Designing a minibinder for a protostome PDZ domain

The target is a PDZ/DHR/GLGF domain protein from Protostomia, and the sequence may cover just one domain of it.

Target sequence: MIREYRMKHFKSTKNPVTWQTSADQRRLIGHMVLHKTENSISGGPGLKVAGGRRSDNGRLGAFITCVKPGSVADTIGRLKAGDEVLEWNGQVLQNATFEQVYEIISASKHESQVEIIVSRPSKLVVQ

The starting design is an 83-residue minibinder: SMSKREIFRKILSEMSEIIIDAAINGETDSAKEELKKKKELAVKYISEEEAEKIVNAAVEQIDSDDWVDIIYSFAQAAMKTLQ

The site spans the target's strand from L47 to R54, neighbouring strands and loops, and the helix carrying F98, E99 and Y102. The binder meets it with helix 1, helix 4 and the loop before helix 4. All structures and binding effects described here are predicted by computation, and none is measured. Each round tests one mutation against the working design, the best so far.

The binder's I20, in helix 1, rests against the target's A50, R53, F63 and T65. Could I20M cost the binder some of its grip? Yes, the predicted grip loosens greatly, and the mutation is dropped. No reliable pose emerges, so contacts cannot explain the loss, though flexible methionine may fit less snugly than isoleucine.

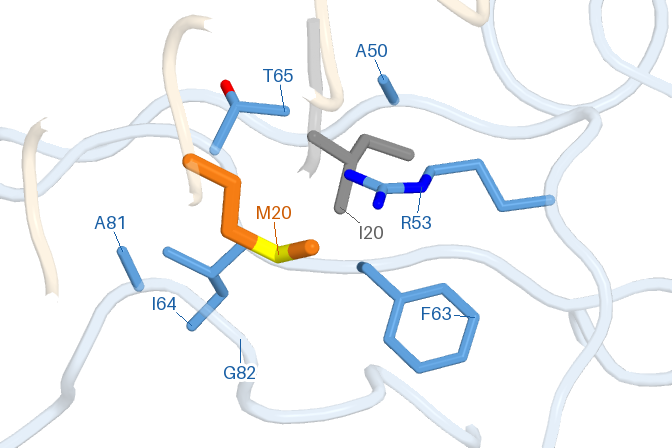
I20M near the target's A50, R53, F63 and T65, with the old side chain gray, the new one orange and target residues blue. Only one of the repeated predictions is pictured each time, with dashes for its possible hydrogen bonds; some don't hold up in repeat predictions, and the text doesn't count them.

The binder's Q61, in helix 3, only grazes the target's T65. Is binding impaired by Q61D? Not at all; predicted binding is greatly enhanced, and D61 enters the working design. The aspartate makes no lasting contact with the target, but the binder's E17 gains a hydrogen bond to the backbone of target R54. The benefit therefore seems indirect.

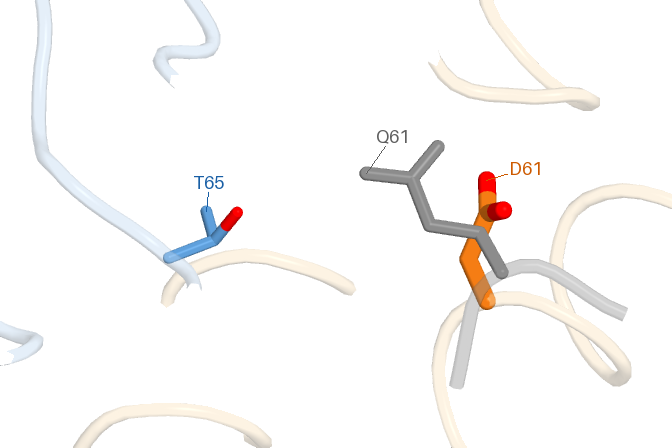
Q61D beside the target's T65.

In helix 1, the binder's D21 forms a salt bridge with the target's R53. Does D21W favour binding or disfavour it? The prediction strongly disfavours it, so D21 stays. Tryptophan finds no stable contact, the pose shifts, and the binder's E17 loses its bond to target R54. The charge pair probably helps hold helix 1 in place.

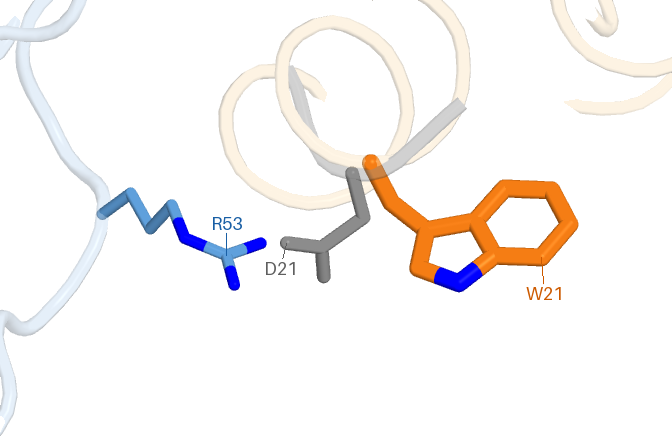
D21W beside the target's R53.

The binder's loop residue D69 brushes the target's K48. Is binding diminished in the D69L variant? Yes, predicted binding is greatly diminished, and D69 is kept. Leucine only skims the target's S42 and K48. The contacts explain little, but an acid may suit this lysine-bearing surface better than a hydrophobic group.

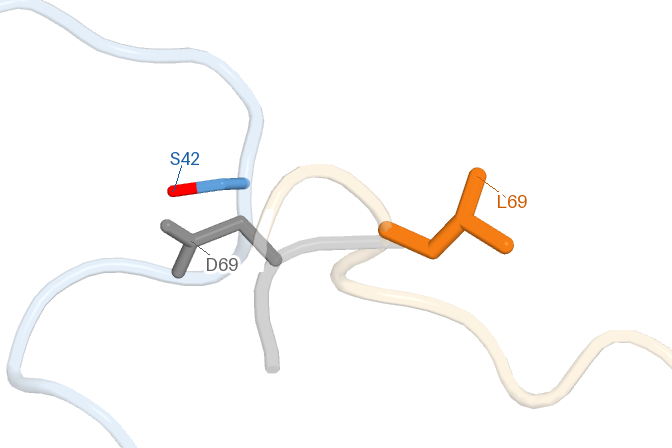
D69L near the target's S42, with the old binder laid onto the new pose.

In the same loop, the binder's I71 lies against Y102 and S106 on the target's helix. Weaker or stronger: the binder with I71R? Weaker, by prediction, so I71 remains. Arginine holds no steady contact, and the binder's R9 and E17 also lose interactions. The tyrosine ring likely prefers a compact, nonpolar neighbour.

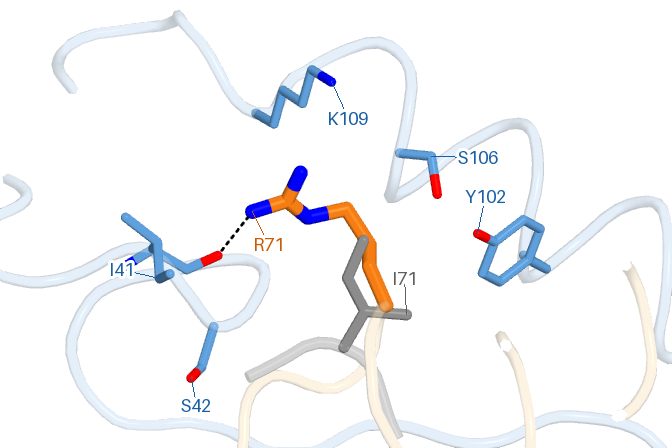
I71R near the target's Y102, S106 and K109.

The binder's E17, in helix 1, leans on the target's R53 and hydrogen-bonds to the backbone of R54. Does E17K compromise binding relative to the working design? Yes, severely in the model, and it is discarded. Lysine still touches R53 but loses the hydrogen bond, and its positive charge is probably unwelcome beside two arginines.

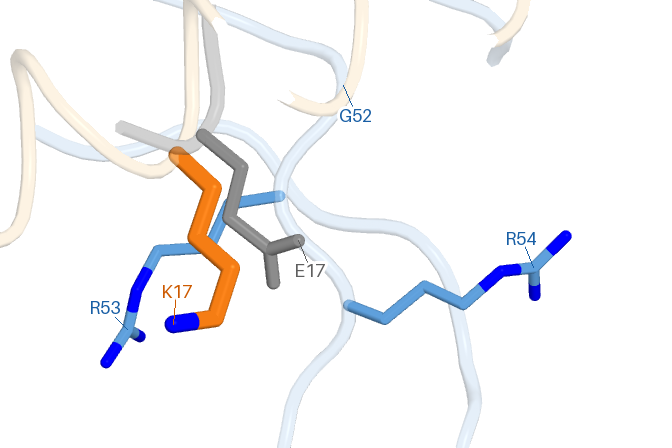
E17K beside the target's G52, R53 and R54.

Earlier in helix 1, the binder's R9 packs against the target's E99 and forms a salt bridge with it. Could R9N cost the binder some of its grip? No, the predicted grip stays about as before, and the working design is unchanged. Asparagine hydrogen-bonds to E99, while the binder's R5 takes up a salt bridge to it, which may compensate.

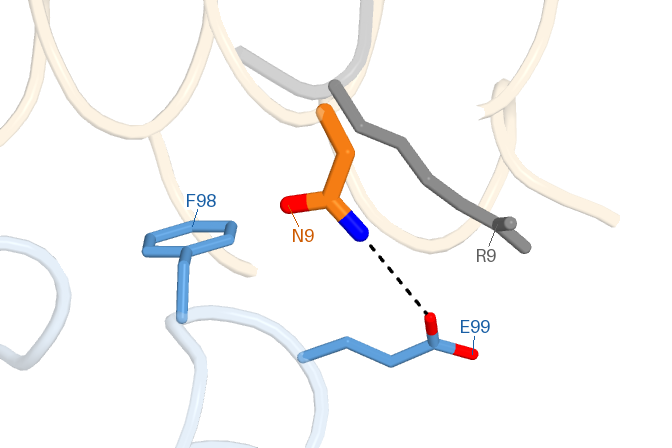
R9N near the target's F98 and E99.

The binder's loop residue V68 makes only glancing contact with the target's G43 and K68. Is binding impaired by V68S? No, it is predicted to be enhanced, and S68 is carried forward. The residue now makes backbone hydrogen bonds with the target's S42 and G43. A small polar side chain plausibly lets the two loops settle together.

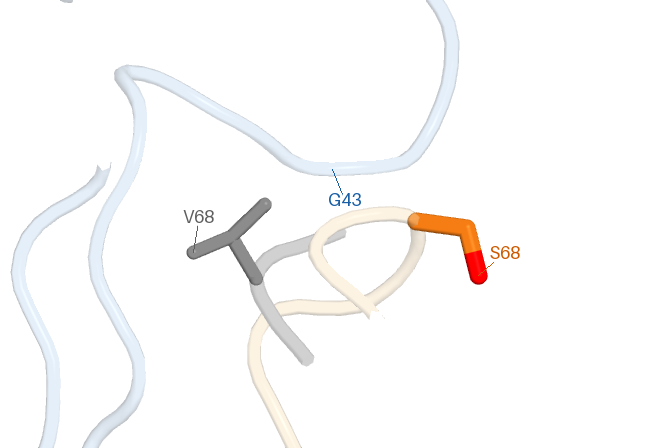
V68S near the target's G43, with the old binder laid onto the new pose.

The binder's I20 still sits among the target's A50, R53, F63 and T65. Does I20L favour binding or disfavour it? The model disfavours it heavily, and I20 stays. Leucine keeps three of these partners but misses A50, and the binder's S16 and A23 lose packing. Since methionine also fares badly, this spot seems to need isoleucine's particular shape, branched close to the backbone.

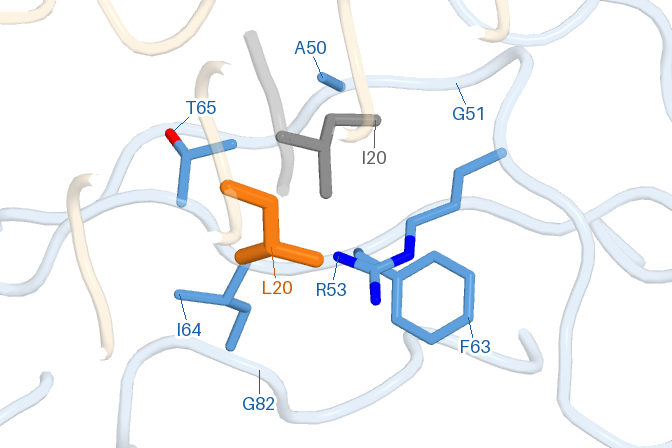
I20L among the target's A50, R53, F63 and T65.

In the working design, the binder's R9 forms a salt bridge with the target's E99. Is binding diminished in the R9K variant? No; predicted binding is enhanced, and K9 is adopted. Lysine packs against E99 without the bridge, while the binder's L12 gains contact with target F98, and its I70 with target V49. As with asparagine, the bridge from this position looks dispensable, and the gain may come from better packing elsewhere.

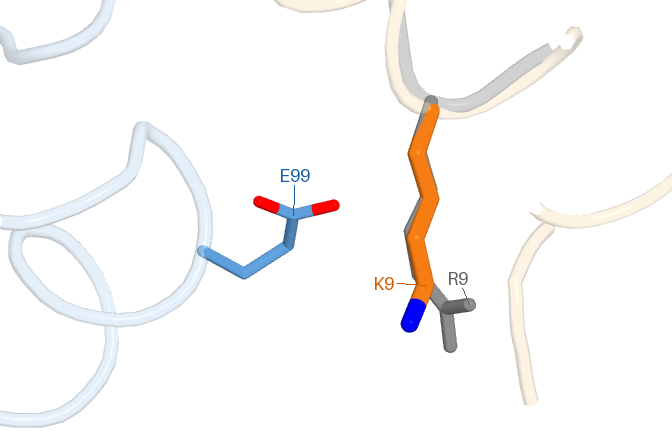
R9K beside the target's E99.

The binder's D69 now has a backbone hydrogen bond to the target's K48 and a salt bridge to K109. Weaker or stronger: the binder with D69Y? It is computed to be weaker, so D69 remains. Tyrosine loses both links and merely grazes target S42, while the binder's S68 and I70 also lose contacts. Taken with the leucine result, this suggests the loop sits better with a small acid here.

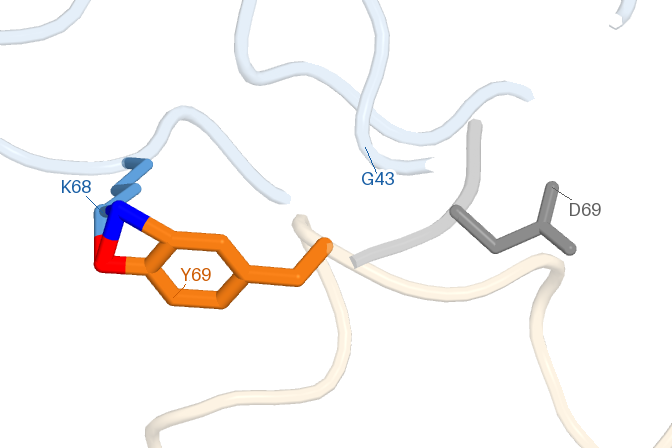
D69Y near the target's G43 and K68, with the old binder laid onto the new pose.

The binder's L12, in helix 1, rests on the target's F98. Does L12I compromise binding relative to the working design? No, it roughly matches it in the prediction, and L12 is retained. Isoleucine also rests on F98, so the ring apparently accepts either hydrophobic shape.

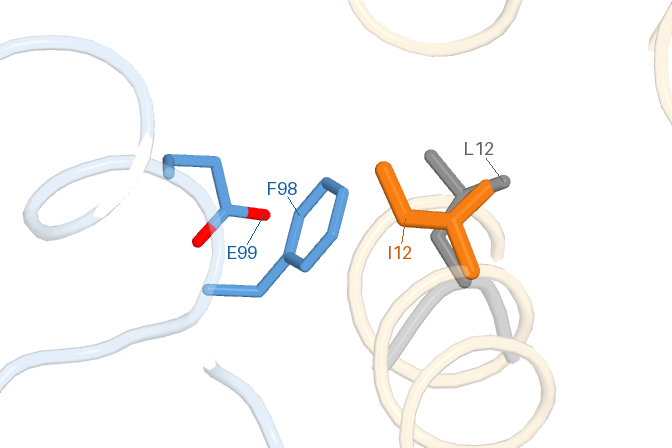
L12I near the target's F98 and E99.

The binder's loop residue I70 nestles among the target's G43, G44, V49, W88 and I105, and pairs its backbone with V49. Could I70E cost the binder some of its grip? Yes, the modelled grip loosens, and I70 is kept. Glutamate preserves the backbone bond and touches the target's P45, L47 and W88, but the binder's S68 and D69 lose polar links. Placing a charge in this largely nonpolar pocket is probably costly.

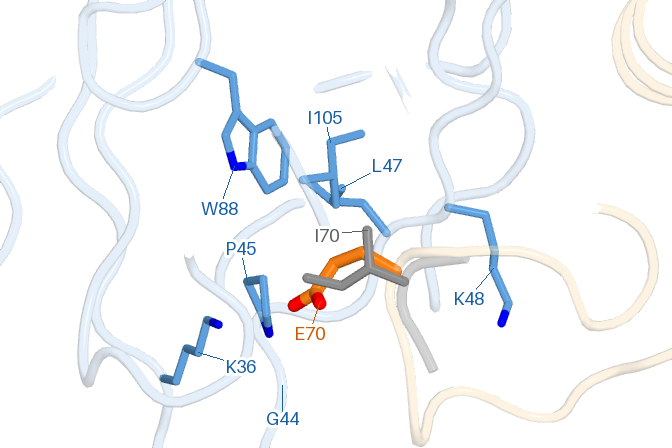
I70E among the target's P45, L47, W88 and I105.

In helix 4, the binder's A75 packs against the target's F98 and Y102. Is binding impaired by A75G? Yes, it is predicted to be impaired, so A75 stays. Glycine scarcely reaches either ring, and the binder's S68 and I70 lose backbone hydrogen bonds. Alanine's methyl group likely both fills the gap and steadies the helix.

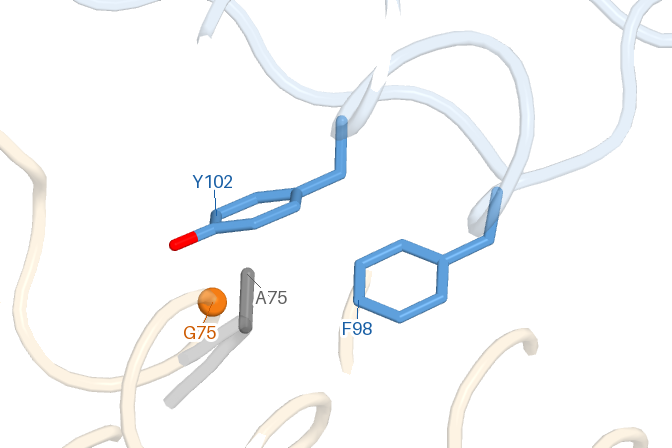
A75G beside the target's F98 and Y102.

The binder's S68 makes backbone hydrogen bonds with the target's S42 and G43. Does S68G favour binding or disfavour it? The prediction disfavours it, and S68 remains. Glycine loses both bonds, and the binder's D69 loses its links to target K48 and K109. Smallness alone seems insufficient: valine may be too bulky here and glycine too flexible.

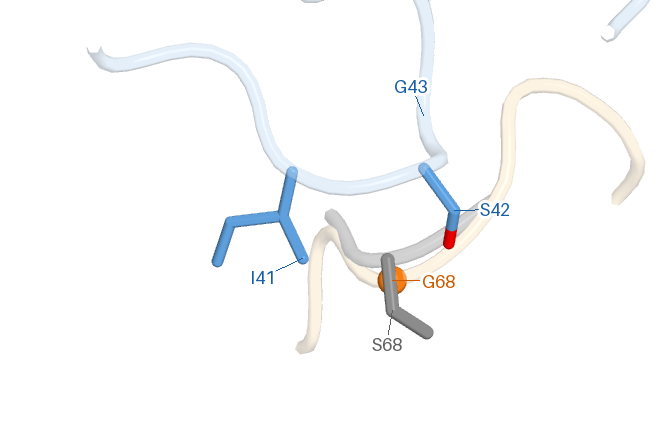
S68G near the target's I41, S42 and G43.

The binder's S13, in helix 1, hydrogen-bonds to the backbone of the target's G52. Is binding diminished in the S13W variant? Yes, predicted binding is greatly diminished, and the mutation is dropped. The binder adopts a different pose, with tryptophan against the target's G46 to K48 and C66 to K68. The original position probably has no room for so large a ring.

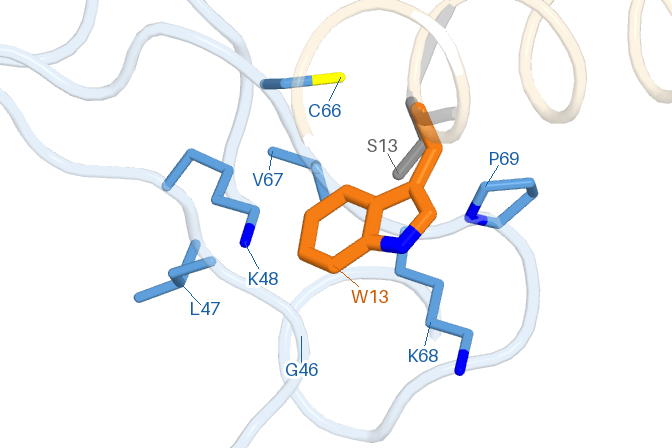
S13W against the target's G46 to K48 and C66 to K68, with the old binder laid onto the new pose.

The best design overall carries R9K, Q61D and V68S. It is predicted to bind far better than the start, and its interface is modelled with confidence.

Final sequence: SMSKREIFKKILSEMSEIIIDAAINGETDSAKEELKKKKELAVKYISEEEAEKIVNAAVEDIDSDDWSDIIYSFAQAAMKTLQ

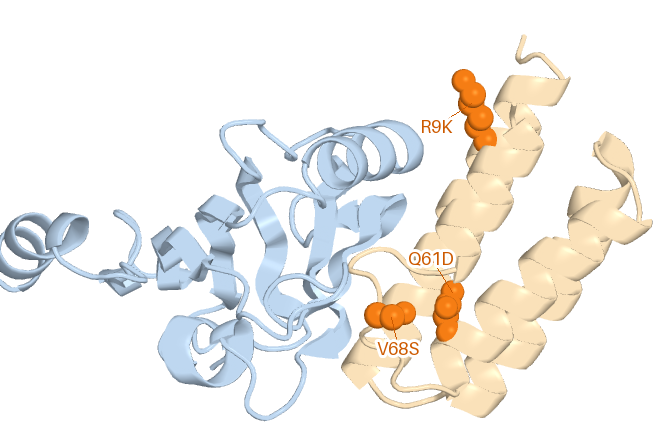
The final complex, with the target pale blue, the binder pale orange and the side chains that differ from the start shown as orange spheres.

Along the binder's helix 1, the predictions favour isoleucine at 20 against the target's A50 and F63, acids at 17 and 21 beside the target's R53 and R54, and a small serine at 13. Binder position 12 accepts leucine or isoleucine against target F98, and at position 9 lysine does best of the residues tried. Aspartate at binder position 61 is favoured despite making no steady contact.

In the binder's loop, the predictions favour serine at 68, aspartate at 69 near the target's lysines, and isoleucines at 70 and 71 against nonpolar surfaces, followed by alanine at 75 against target F98 and Y102. They argue against charges at binder positions 70 and 71, a positive charge at 17, bulky replacements at 13, 21 and 69, glycine at 68 or 75, and even mild hydrophobic swaps at 20.